# Designing an antibody Fv against replication factor A protein 3

The target is replication factor A protein 3 from Agaricomycetes.

Target sequence: MAEHVSTRVNSARLPQYVGRTVRLACKVLKLQGETALVEASDGGQVHVRLTRDANVTDTYIEVIGSVLDESTIKMMACINMGSHLNMQLVNDTIELVHDPRFMGRIF

Starting Fv, numbered sequentially along each chain: VH: QVQLVQSGAEVKKPGSSVKVSCKASGYTFTNDKIHWVRQAPGQGLEWMGIINVKYRVRYYNQRFKGRVTITADESTSTAYMELSSLRSEDTAVYYCARQELYDPESIYWGQGTLVTVSS VL: DIVMTQTPLSLSVTPGQPASISCRSSQSLLIVDGSNLLHWYLQKPGQSPQLLIYKASNRASGVPDRFSGSGSGTDFTLKISRVEAEDVGVYYCMQSLLEPYTFGQGTKLEIK

A model of the two together, with the target as the first chain:
């Protein structure tokens, strides 16, 4: 398999993805130079190491990046998602995708 | 109607551990955060840590140097806080507080549990 | 850790008169969505804390409109337009921006 599909995660699943590329939908809390503090769909705080050319303009974004540890992602790309997002719905969808009863059968 | 009922007062010796329970009634834990906060006699409030019950995401205040453990049992709607290696300075009222994950005003406090640590 | 500093630490107020409590944080609590992660609690004698104001200026359900919160960034104020006997207790500000969450030292409000 030549390509690896990025999986959407919440903060609770980051430890299982250390060293892998993920997609994290999140609310931006603070931008602090080269880092951002964000809140994932399950309410967990995540530290994002921004790229130099990151264009974070919205309150809600999706971070595509490498998981460095249980609470840190190195950003590779950012998708701006506006000023509103239903994080409960996002989180329920992420948990459905990771449910063993459905993983590999539907998704 | 949400109620949080905490376990009863305890008297402990230095060096031992205490485990305080916090049981919710009137609803089932869903997307909840449980905070633990303590208050020494005549003192202010001190935040100890938090757990997201369903996903077991935890943070502990490093002031307790790994002496605090917070757990939850979703099936019984009960959260627990264990403090080990007790010192006399740990004498306090220990509170749990429940907050819905997506509703910032939805916070409810337990009645508090007095833990007394004395020789 | 974010340090929260309240002033005054004690306040004695004649019934019907206004009261004002200040809270300063060691770093800005303003987040990108324009809200401030600063909250006010009241602990009445012998009771658990209860939420009064969340996100600097929003009254919690059931809180009388004589309570109001204001401020942004590092400086916040809780005001009681007319103090009543039931308002006696200790008032705490609390930040929820960075773990560990932290409280101010408390302001004891008494009726004189």
């Amino acid at each position: 398999m030549a390509e690896h599909v990025s999986t959407r995660v919440n903060s609770a699943r980051l430890p299982q993805y250390v060293g892998r590329t993920v997609r994290l939908a999140c609310k931006v809390l603070k931008l602090q130079g080269e880092t951002a503090l964000v809140e994932a769909s399950d309410g967990g705080q995540v530290h994002v190491r921004l790229t130099r050319d990151a264009n974070v303009t919205d309150t809600y974004i999706e971070v595509i990046g490498s998981v460095l540890d249980e609470s840190t992602i190195k950003m590779m790309a950012c998708i701006n998602m506006g000023s509103h997002l239903n994080m409960q719905l996002v989180n329920d969808t992420i948990e459905l995708v990771h449910d063993p009863r459905f993983m590999g059968r539907i998704f | 109607q949400v109620q949080l009922v905490q376990s009863g007062a305890e008297v402990k010796k230095p060096g031992s551990s205490v485990k305080v329970s916090c049981k919710a009634s009137g609803y089932t834990f869903t997307n909840d955060k449980i905070h633990w906060v303590r208050q020494a006699p005549g003192q202010g409030l001190e935040w100890m840590g938090i757990i997201n019950v369903k996903y077991r995401v935890r943070y502990y205040n490093q002031r307790f140097k790994g002496r605090v453990t917070i757990t939850a049992d979703e099936s019984t709607s009960t959260a627990y806080m264990e403090l080990s290696s007790l010192r006399s300075e740990d004498t306090a009222v220990y509170y749990c507080a429940r907050q819905e994950l997506y509703d910032p005003e939805s916070i409810y406090w337990g009645q508090g549990t007095l833990v007394t640590v004395s020789s | 850790d974010i340090v929260m500093t309240q002033t005054p630490l004690s306040l004695s107020v004649t019934p019907g008169q206004p009261a004002s409590i200040s809270c300063r944080s060691s770093q800005s609590l303003l987040i990108v969505d324009g809200s401030n992660l600063l909250h006010w609690y009241l602990q009445k004698p012998g009771q658990s804390p209860q939420l009064l104001i969340y996100k600097a200026s929003n009254r919690a359900s059931g809180v009388p409109d004589r309570f109001s919160g204001s401020g942004s960034g590092t400086d916040f104020t809780l005001k009681i337009s007319r103090v009543e006997a039931e308002d006696v207790g200790v008032y705490y500000c609390m930040q929820s921006l960075l773990e560990p969450y932290t409280f101010g030292q408390g302001t004891k409000l008494e009726i004189k």

All structures and outcomes here are computed predictions, untested by experiment.

## Variant 1

With heavy-chain Lys54→Arg + Glu105→Asp, the binder is predicted to bind more tightly. Both replacements preserve charge, and neither position steadily contacts the target before or after. Elsewhere, light-chain Lys55 no longer sits near target Lys27, which may ease repulsion, but the contacts offer no direct explanation. This becomes the current lead.

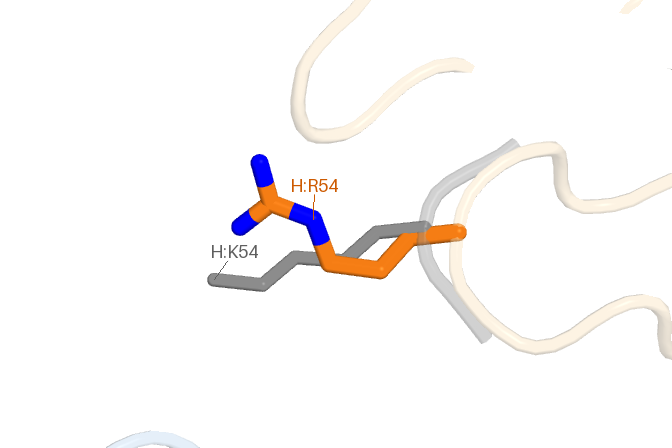
Heavy-chain Lys54→Arg, with the old side chain gray and the new orange; target residues, otherwise blue, are too distant to appear. In every panel, a dashed line is a polar contact in that particular model; some don't hold up in repeat predictions, and the text doesn't count them.

## Variant 2

With heavy-chain Arg56→Gly + light-chain Glu99→Arg applied, predicted binding is roughly maintained. Position 56 has no lasting contact either way. The new arginine rests against target Gln45, which the glutamate only grazes, but this brings no evident net benefit. Neither replacement is kept.

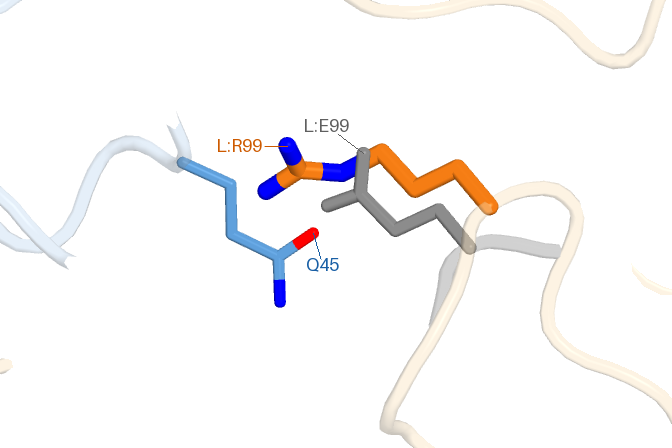
Light-chain Glu99→Arg beside target Gln45.

## Variant 3

From what the model says, heavy-chain Tyr55→Leu + Tyr102→His likely diminishes binding greatly. In the current lead, Tyr55 hydrogen-bonds to target Asn91 and lies against Asp42 and Glu95. Tyr102 bonds to the target's Ser41 backbone and covers Met87 and Gln88.

Leucine lacks a hydroxyl and histidine has less reach, so either could be costly. The variant cannot be placed reliably, leaving its contacts unknown, and it is dropped.

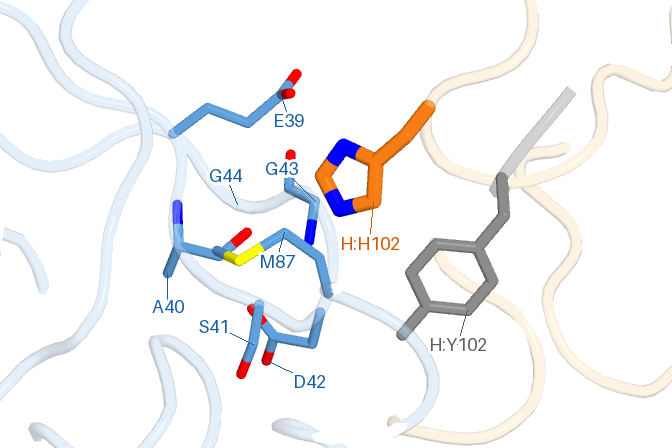
Heavy-chain Tyr102→His, overlaid on the earlier pose, near target Ser41, Asp42 and Met87.

## Variant 4

Under heavy-chain Leu101→Lys + Tyr102→His and light-chain Leu30→Phe + Leu97→Phe, predicted affinity goes down sharply. All four original residues meet the target. Besides the tyrosine's contacts, heavy-chain Leu101 leans on target Asp42, light-chain Leu30 bonds through its backbone to target Lys30, and light-chain Leu97 lies against that lysine while its backbone bonds to target Gln45.

No dependable complex emerges, so the loss cannot be assigned to one replacement. The current lead stays.

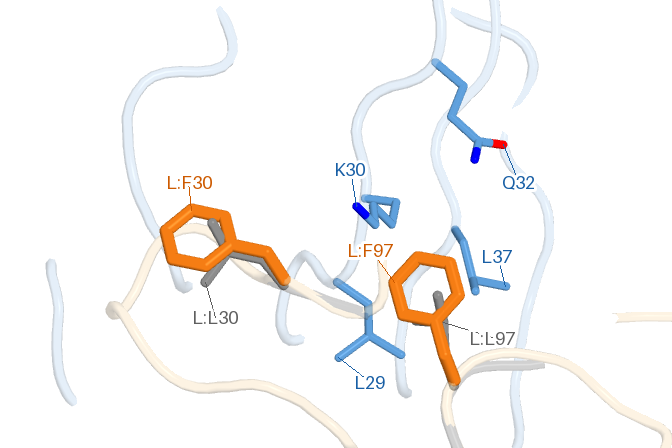
Light-chain Leu97→Phe + Leu30→Phe, overlaid on the earlier pose, near target Leu29, Lys30, Gln32 and Leu37.

## Variant 5

As a result of light-chain Asp33→Pro + Leu97→Val, much predicted affinity is lost. Asp33 forms a salt bridge with target Lys27, which uncharged proline cannot reproduce. Valine may also be too short to reach target Lys30. Both explanations are tentative because the binding geometry is unresolved. Neither replacement is retained.

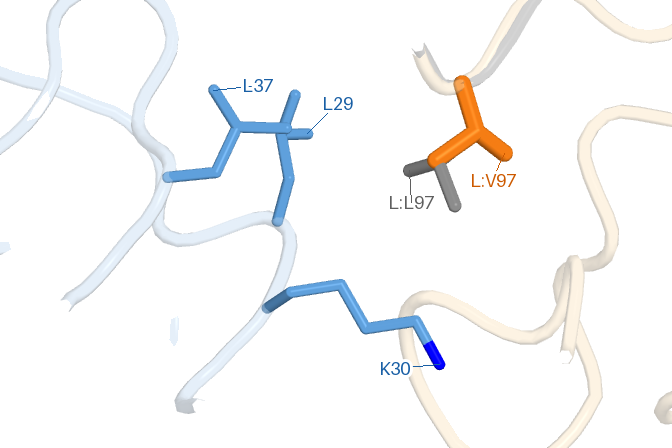
Light-chain Leu97→Val, overlaid on the earlier pose, near target Leu29, Lys30 and Leu37.

## Variant 6

With heavy-chain Lys33→Phe + light-chain Glu99→Arg, the binder is predicted to bind far more tightly. Phenylalanine gives up lysine's hydrogen bond to the target's Gly43 backbone but still lies against that glycine, whose exposed backbone may suit a flat ring. Arg99 only brushes the same residue.

Elsewhere, heavy-chain Tyr55 gains hydrogen bonds to target Asn10 and Glu95, and light-chain Val32 settles against target Leu29, while light-chain Ser28 loses a bond to target Lys30. Variant 2 also carries Arg99 without a gain, which hints at Phe33, though neither variant isolates it. Both replacements enter the current lead.

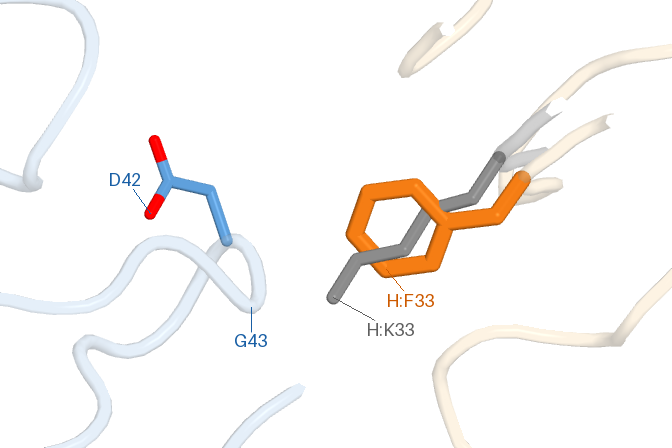
Heavy-chain Lys33→Phe beside target Asp42 and Gly43.

## Variant 7

With heavy-chain Leu101→Val + Tyr102→Trp applied, binding is expected to be greatly reduced. Valine only skims target Asp42 and Gly43. Tryptophan keeps the bond to target Ser41 and spreads onto Glu39 and Gly43, but heavy-chain Tyr55 loses its bond to target Asn10. The larger ring may disturb the surrounding fit despite its wider contact. The pair is discarded.

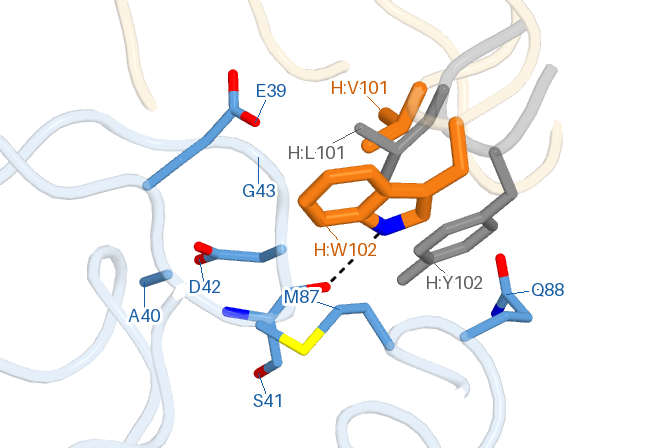
Heavy-chain Tyr102→Trp + Leu101→Val near target Ser41, Asp42, Met87 and Gln88.

## Variant 8

According to the model, light-chain Leu30→Ser + Ile31→Leu likely weakens binding severely. The original pair sits along a target strand, with the Leu30 backbone bonding to target Lys30 and Ile31 against target Leu29. Changing side-chain size and branching may reshape this loop, although the variant's placement is too uncertain to tell. The current lead is unchanged.

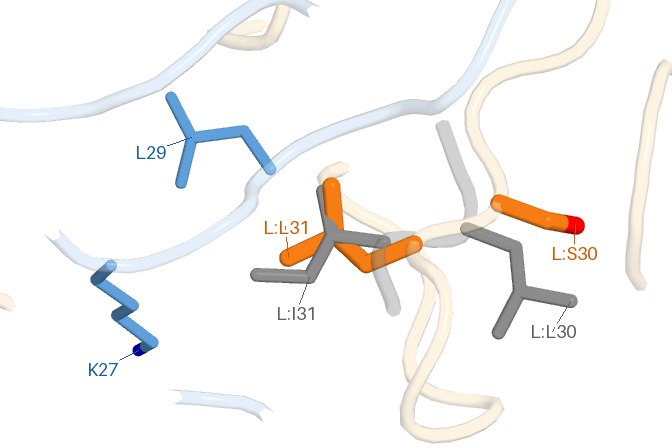
Light-chain Ile31→Leu + Leu30→Ser near target Lys27 and Leu29.

## Variant 9

Under heavy-chain Asn52→Lys + light-chain Leu30→Glu, computed affinity falls steeply. Asn52 hydrogen-bonds to the target's Asp42 backbone, whereas lysine merely rests against that residue, forming no salt bridge despite the opposite charge. Glu30 preserves the backbone bond to target Lys30, but heavy-chain Tyr55 loses its bond to target Asn10. The missing hydrogen bonds plausibly contribute, and the variant is set aside.

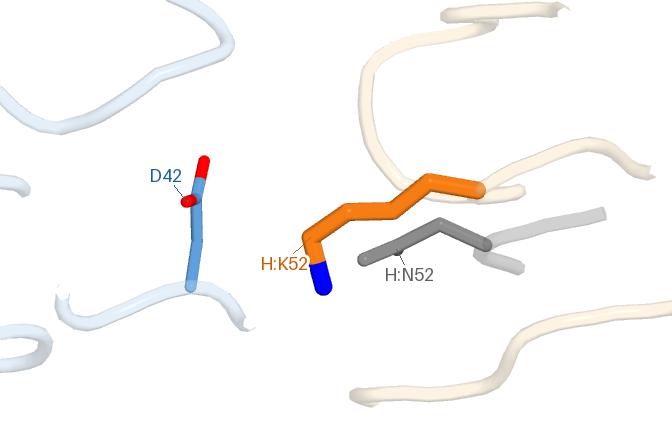
Heavy-chain Asn52→Lys beside target Asp42.

## Variant 10

As a result of heavy-chain Val57→Thr + light-chain Arg99→Thr, a great deal of modelled affinity is lost. Valine makes a nonpolar contact with target Ala12 that the more polar threonine scarcely maintains, and position 99 loses its faint touch on target Gly43.

The binder also shifts: heavy-chain Tyr55 loses its bonds to target Asn10 and Glu95, and light-chain Val32 its packing against target Leu29. Neither replacement is carried forward.

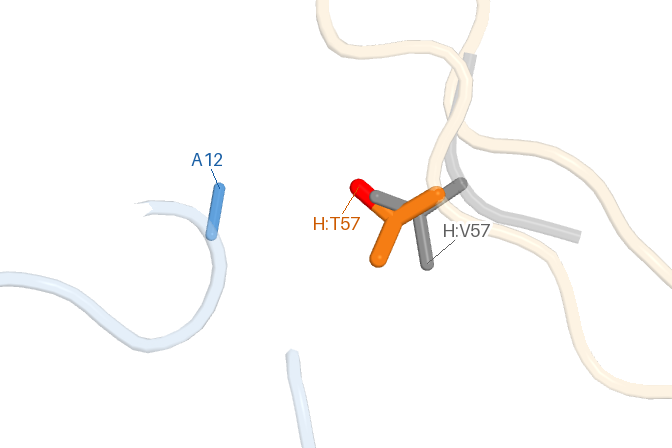
Heavy-chain Val57→Thr beside target Ala12.

## Variant 11

With heavy-chain Arg54→Glu + Tyr102→Phe, the binder is predicted to bind far less tightly. Arg54 hovers near target Asn91, Asp92 and Glu95, an acidic patch that could repel glutamate. Phenylalanine lacks the hydroxyl that presumably bonds to target Ser41. No trustworthy structure is available to weigh these explanations, and the current lead stands.

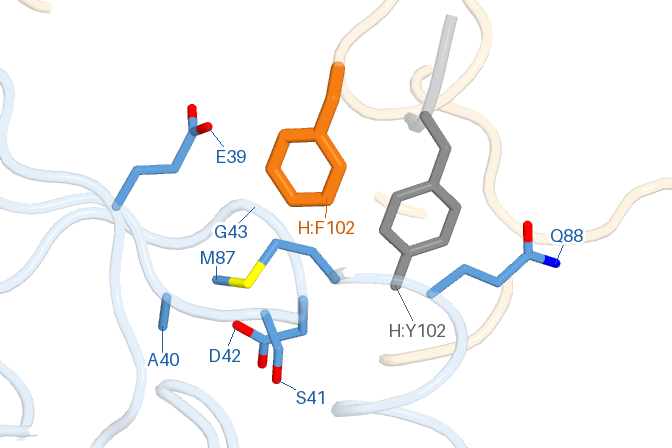
Heavy-chain Tyr102→Phe, overlaid on the earlier pose, near target Ser41, Met87 and Gln88.

## Variant 12

With heavy-chain Phe33→Asn + Asn52→Tyr + Tyr55→Ser and light-chain Arg99→Leu applied, predicted binding is reduced. Position 33 leaves target Gly43, while Tyr52 bonds to that glycine's backbone instead of Asp42. Leu99 just grazes target Gln45. Small Ser55 still touches target Asp42 but forfeits the bonds to Asn10, Asn91 and Glu95, a plausible source of the loss. The variant is dropped.

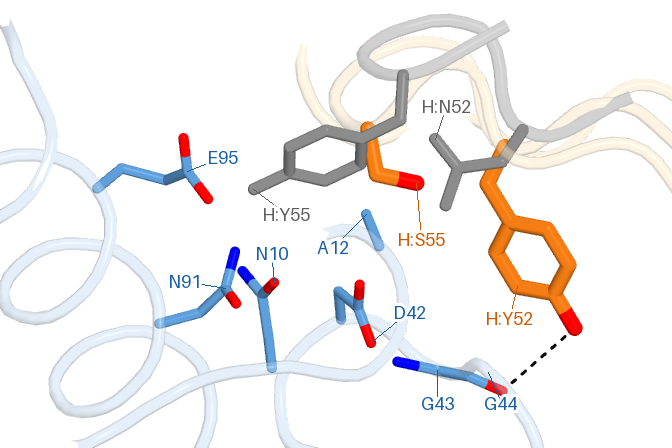
Heavy-chain Tyr55→Ser + Asn52→Tyr near target Asn10, Asp42, Gly43, Asn91 and Glu95.

## Variant 13

From what the model says, heavy-chain Arg54→Phe + Tyr102→Asn likely diminishes binding drastically. Phenylalanine removes a positive charge near the acidic patch, and asparagine is probably too short to span target Ser41, Met87 and Gln88. The new contacts cannot be established with confidence. The current lead remains.

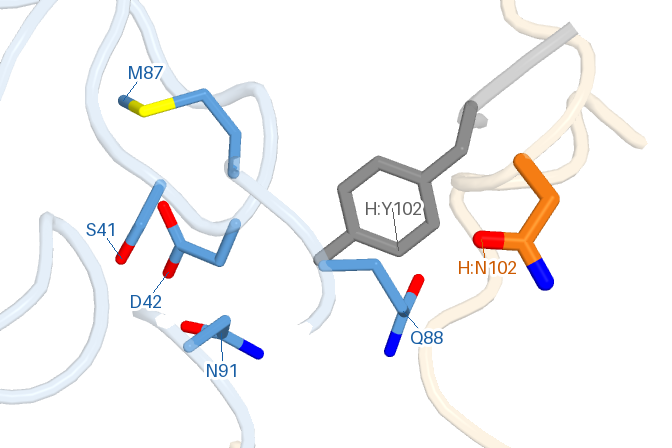
Heavy-chain Tyr102→Asn near target Ser41, Met87 and Gln88.

## Variant 14

Under heavy-chain Thr28→Ser + Thr30→Ser + Leu101→Val + Ser106→Asp, predicted affinity goes up. Positions 28, 30 and 106 have no persistent target contact before or after, and valine loosens the contact with target Asp42. Light-chain Ser28 regains its bond to target Lys30, but the contacts otherwise leave the gain unexplained.

Valine's acceptability here suggests that tryptophan is the larger problem in variant 7. All four replacements join the current lead.

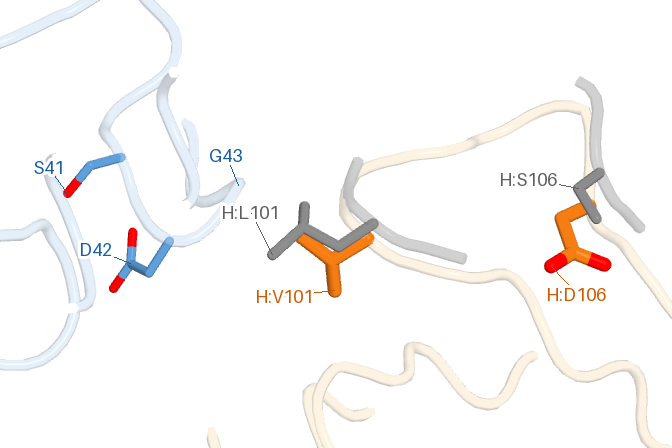
Heavy-chain Leu101→Val + Ser106→Asp with target Ser41, Asp42 and Gly43.

## Variant 15

As a result of heavy-chain Val101→Phe + light-chain Val32→Phe, predicted affinity declines. Phe101 presses against target Glu39, Asp42 and Gly43. Phe32 keeps its backbone bond to target Leu29 but trades packing there for Leu31, Thr57, Asp58 and Thr59.

Meanwhile, the current lead's salt bridge from heavy-chain Arg54 to target Asp92 disappears, as does a bond from light-chain Ser28 to target Lys30. The added bulk seems to cost polar contacts elsewhere, and neither replacement is kept.

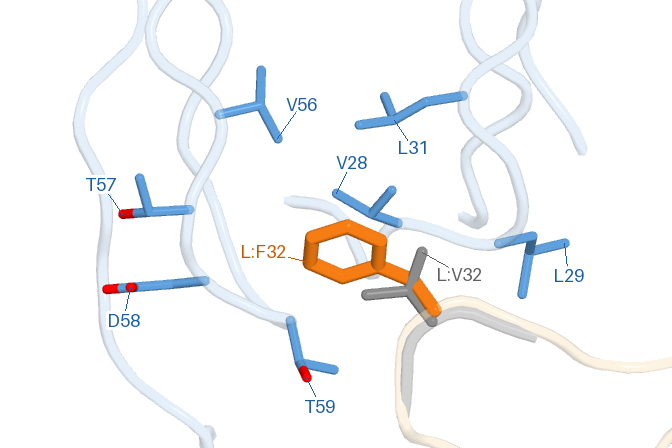
Light-chain Val32→Phe near target Val28, Leu29, Leu31 and Thr59.

## Variant 16

With heavy-chain Phe33→Lys + Arg54→Tyr, the binder is expected to bind much less tightly. Lysine hardly reaches target Gly43, and tyrosine exchanges the salt bridge to target Asp92 for a glancing contact with Glu95. Heavy-chain Asn52 and light-chain Ser28 also lose hydrogen bonds to the target. This fits useful roles for Phe33 and Arg54 without separating them. The variant is discarded.

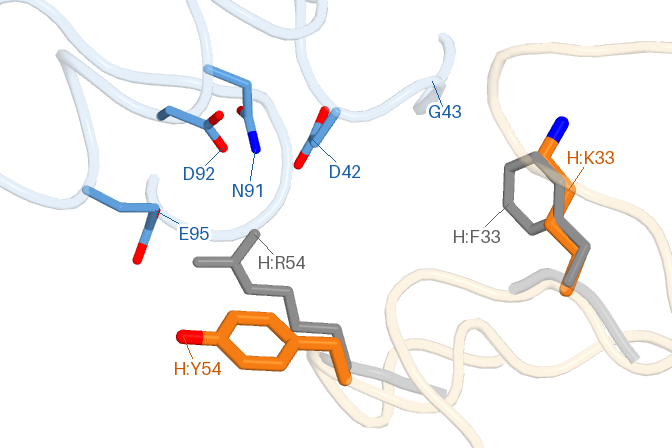
Heavy-chain Arg54→Tyr + Phe33→Lys near target Gly43, Asp92 and Glu95.

## What the predictions favor

The best design is variant 14, which also carries the replacements of variants 1 and 6 and is predicted to bind far more tightly than the start, with a confidently modelled interface.

Final sequence: VH: QVQLVQSGAEVKKPGSSVKVSCKASGYSFSNDFIHWVRQAPGQGLEWMGIINVRYRVRYYNQRFKGRVTITADESTSTAYMELSSLRSEDTAVYYCARQEVYDPDDIYWGQGTLVTVSS VL: DIVMTQTPLSLSVTPGQPASISCRSSQSLLIVDGSNLLHWYLQKPGQSPQLLIYKASNRASGVPDRFSGSGSGTDFTLKISRVEAEDVGVYYCMQSLLRPYTFGQGTKLEIK

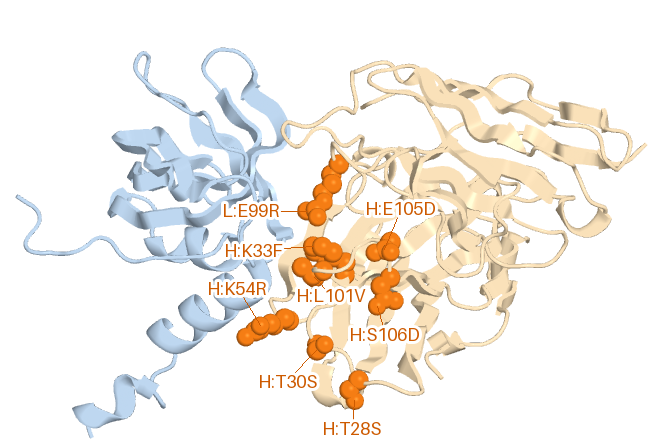
The final complex, with the target pale blue, the binder pale orange and side chains that differ from the start as orange spheres.

On the heavy chain, the predictions favor tyrosines that combine packing with hydrogen bonding: Tyr55 at target Asn10, Asn91 and Glu95, and Tyr102 at target Ser41, Met87 and Gln88. Every variant replacing either fares worse, though always alongside other changes. Around them, the favored arrangement puts aromatic Phe33 on target Gly43, compact polar Asn52 at the target's Asp42 backbone, positive Arg54 by target Asp92 and nonpolar Val57 on target Ala12.

On the light chain, they favor preserving the backbone hydrogen bonds from Ser28, Leu30 and Val32 to target Leu29 and Lys30. Aliphatic Ile31, Val32 and Leu97 supply packing against that strand, and acidic Asp33 pairs with target Lys27.

The predictions argue against removing these polar contacts, or adding bulky rings at heavy-chain 101 and 102 or light-chain 32 simply to touch more surface. They also suggest judging each replacement across the whole interface, since a local gain can come with lost bonds elsewhere.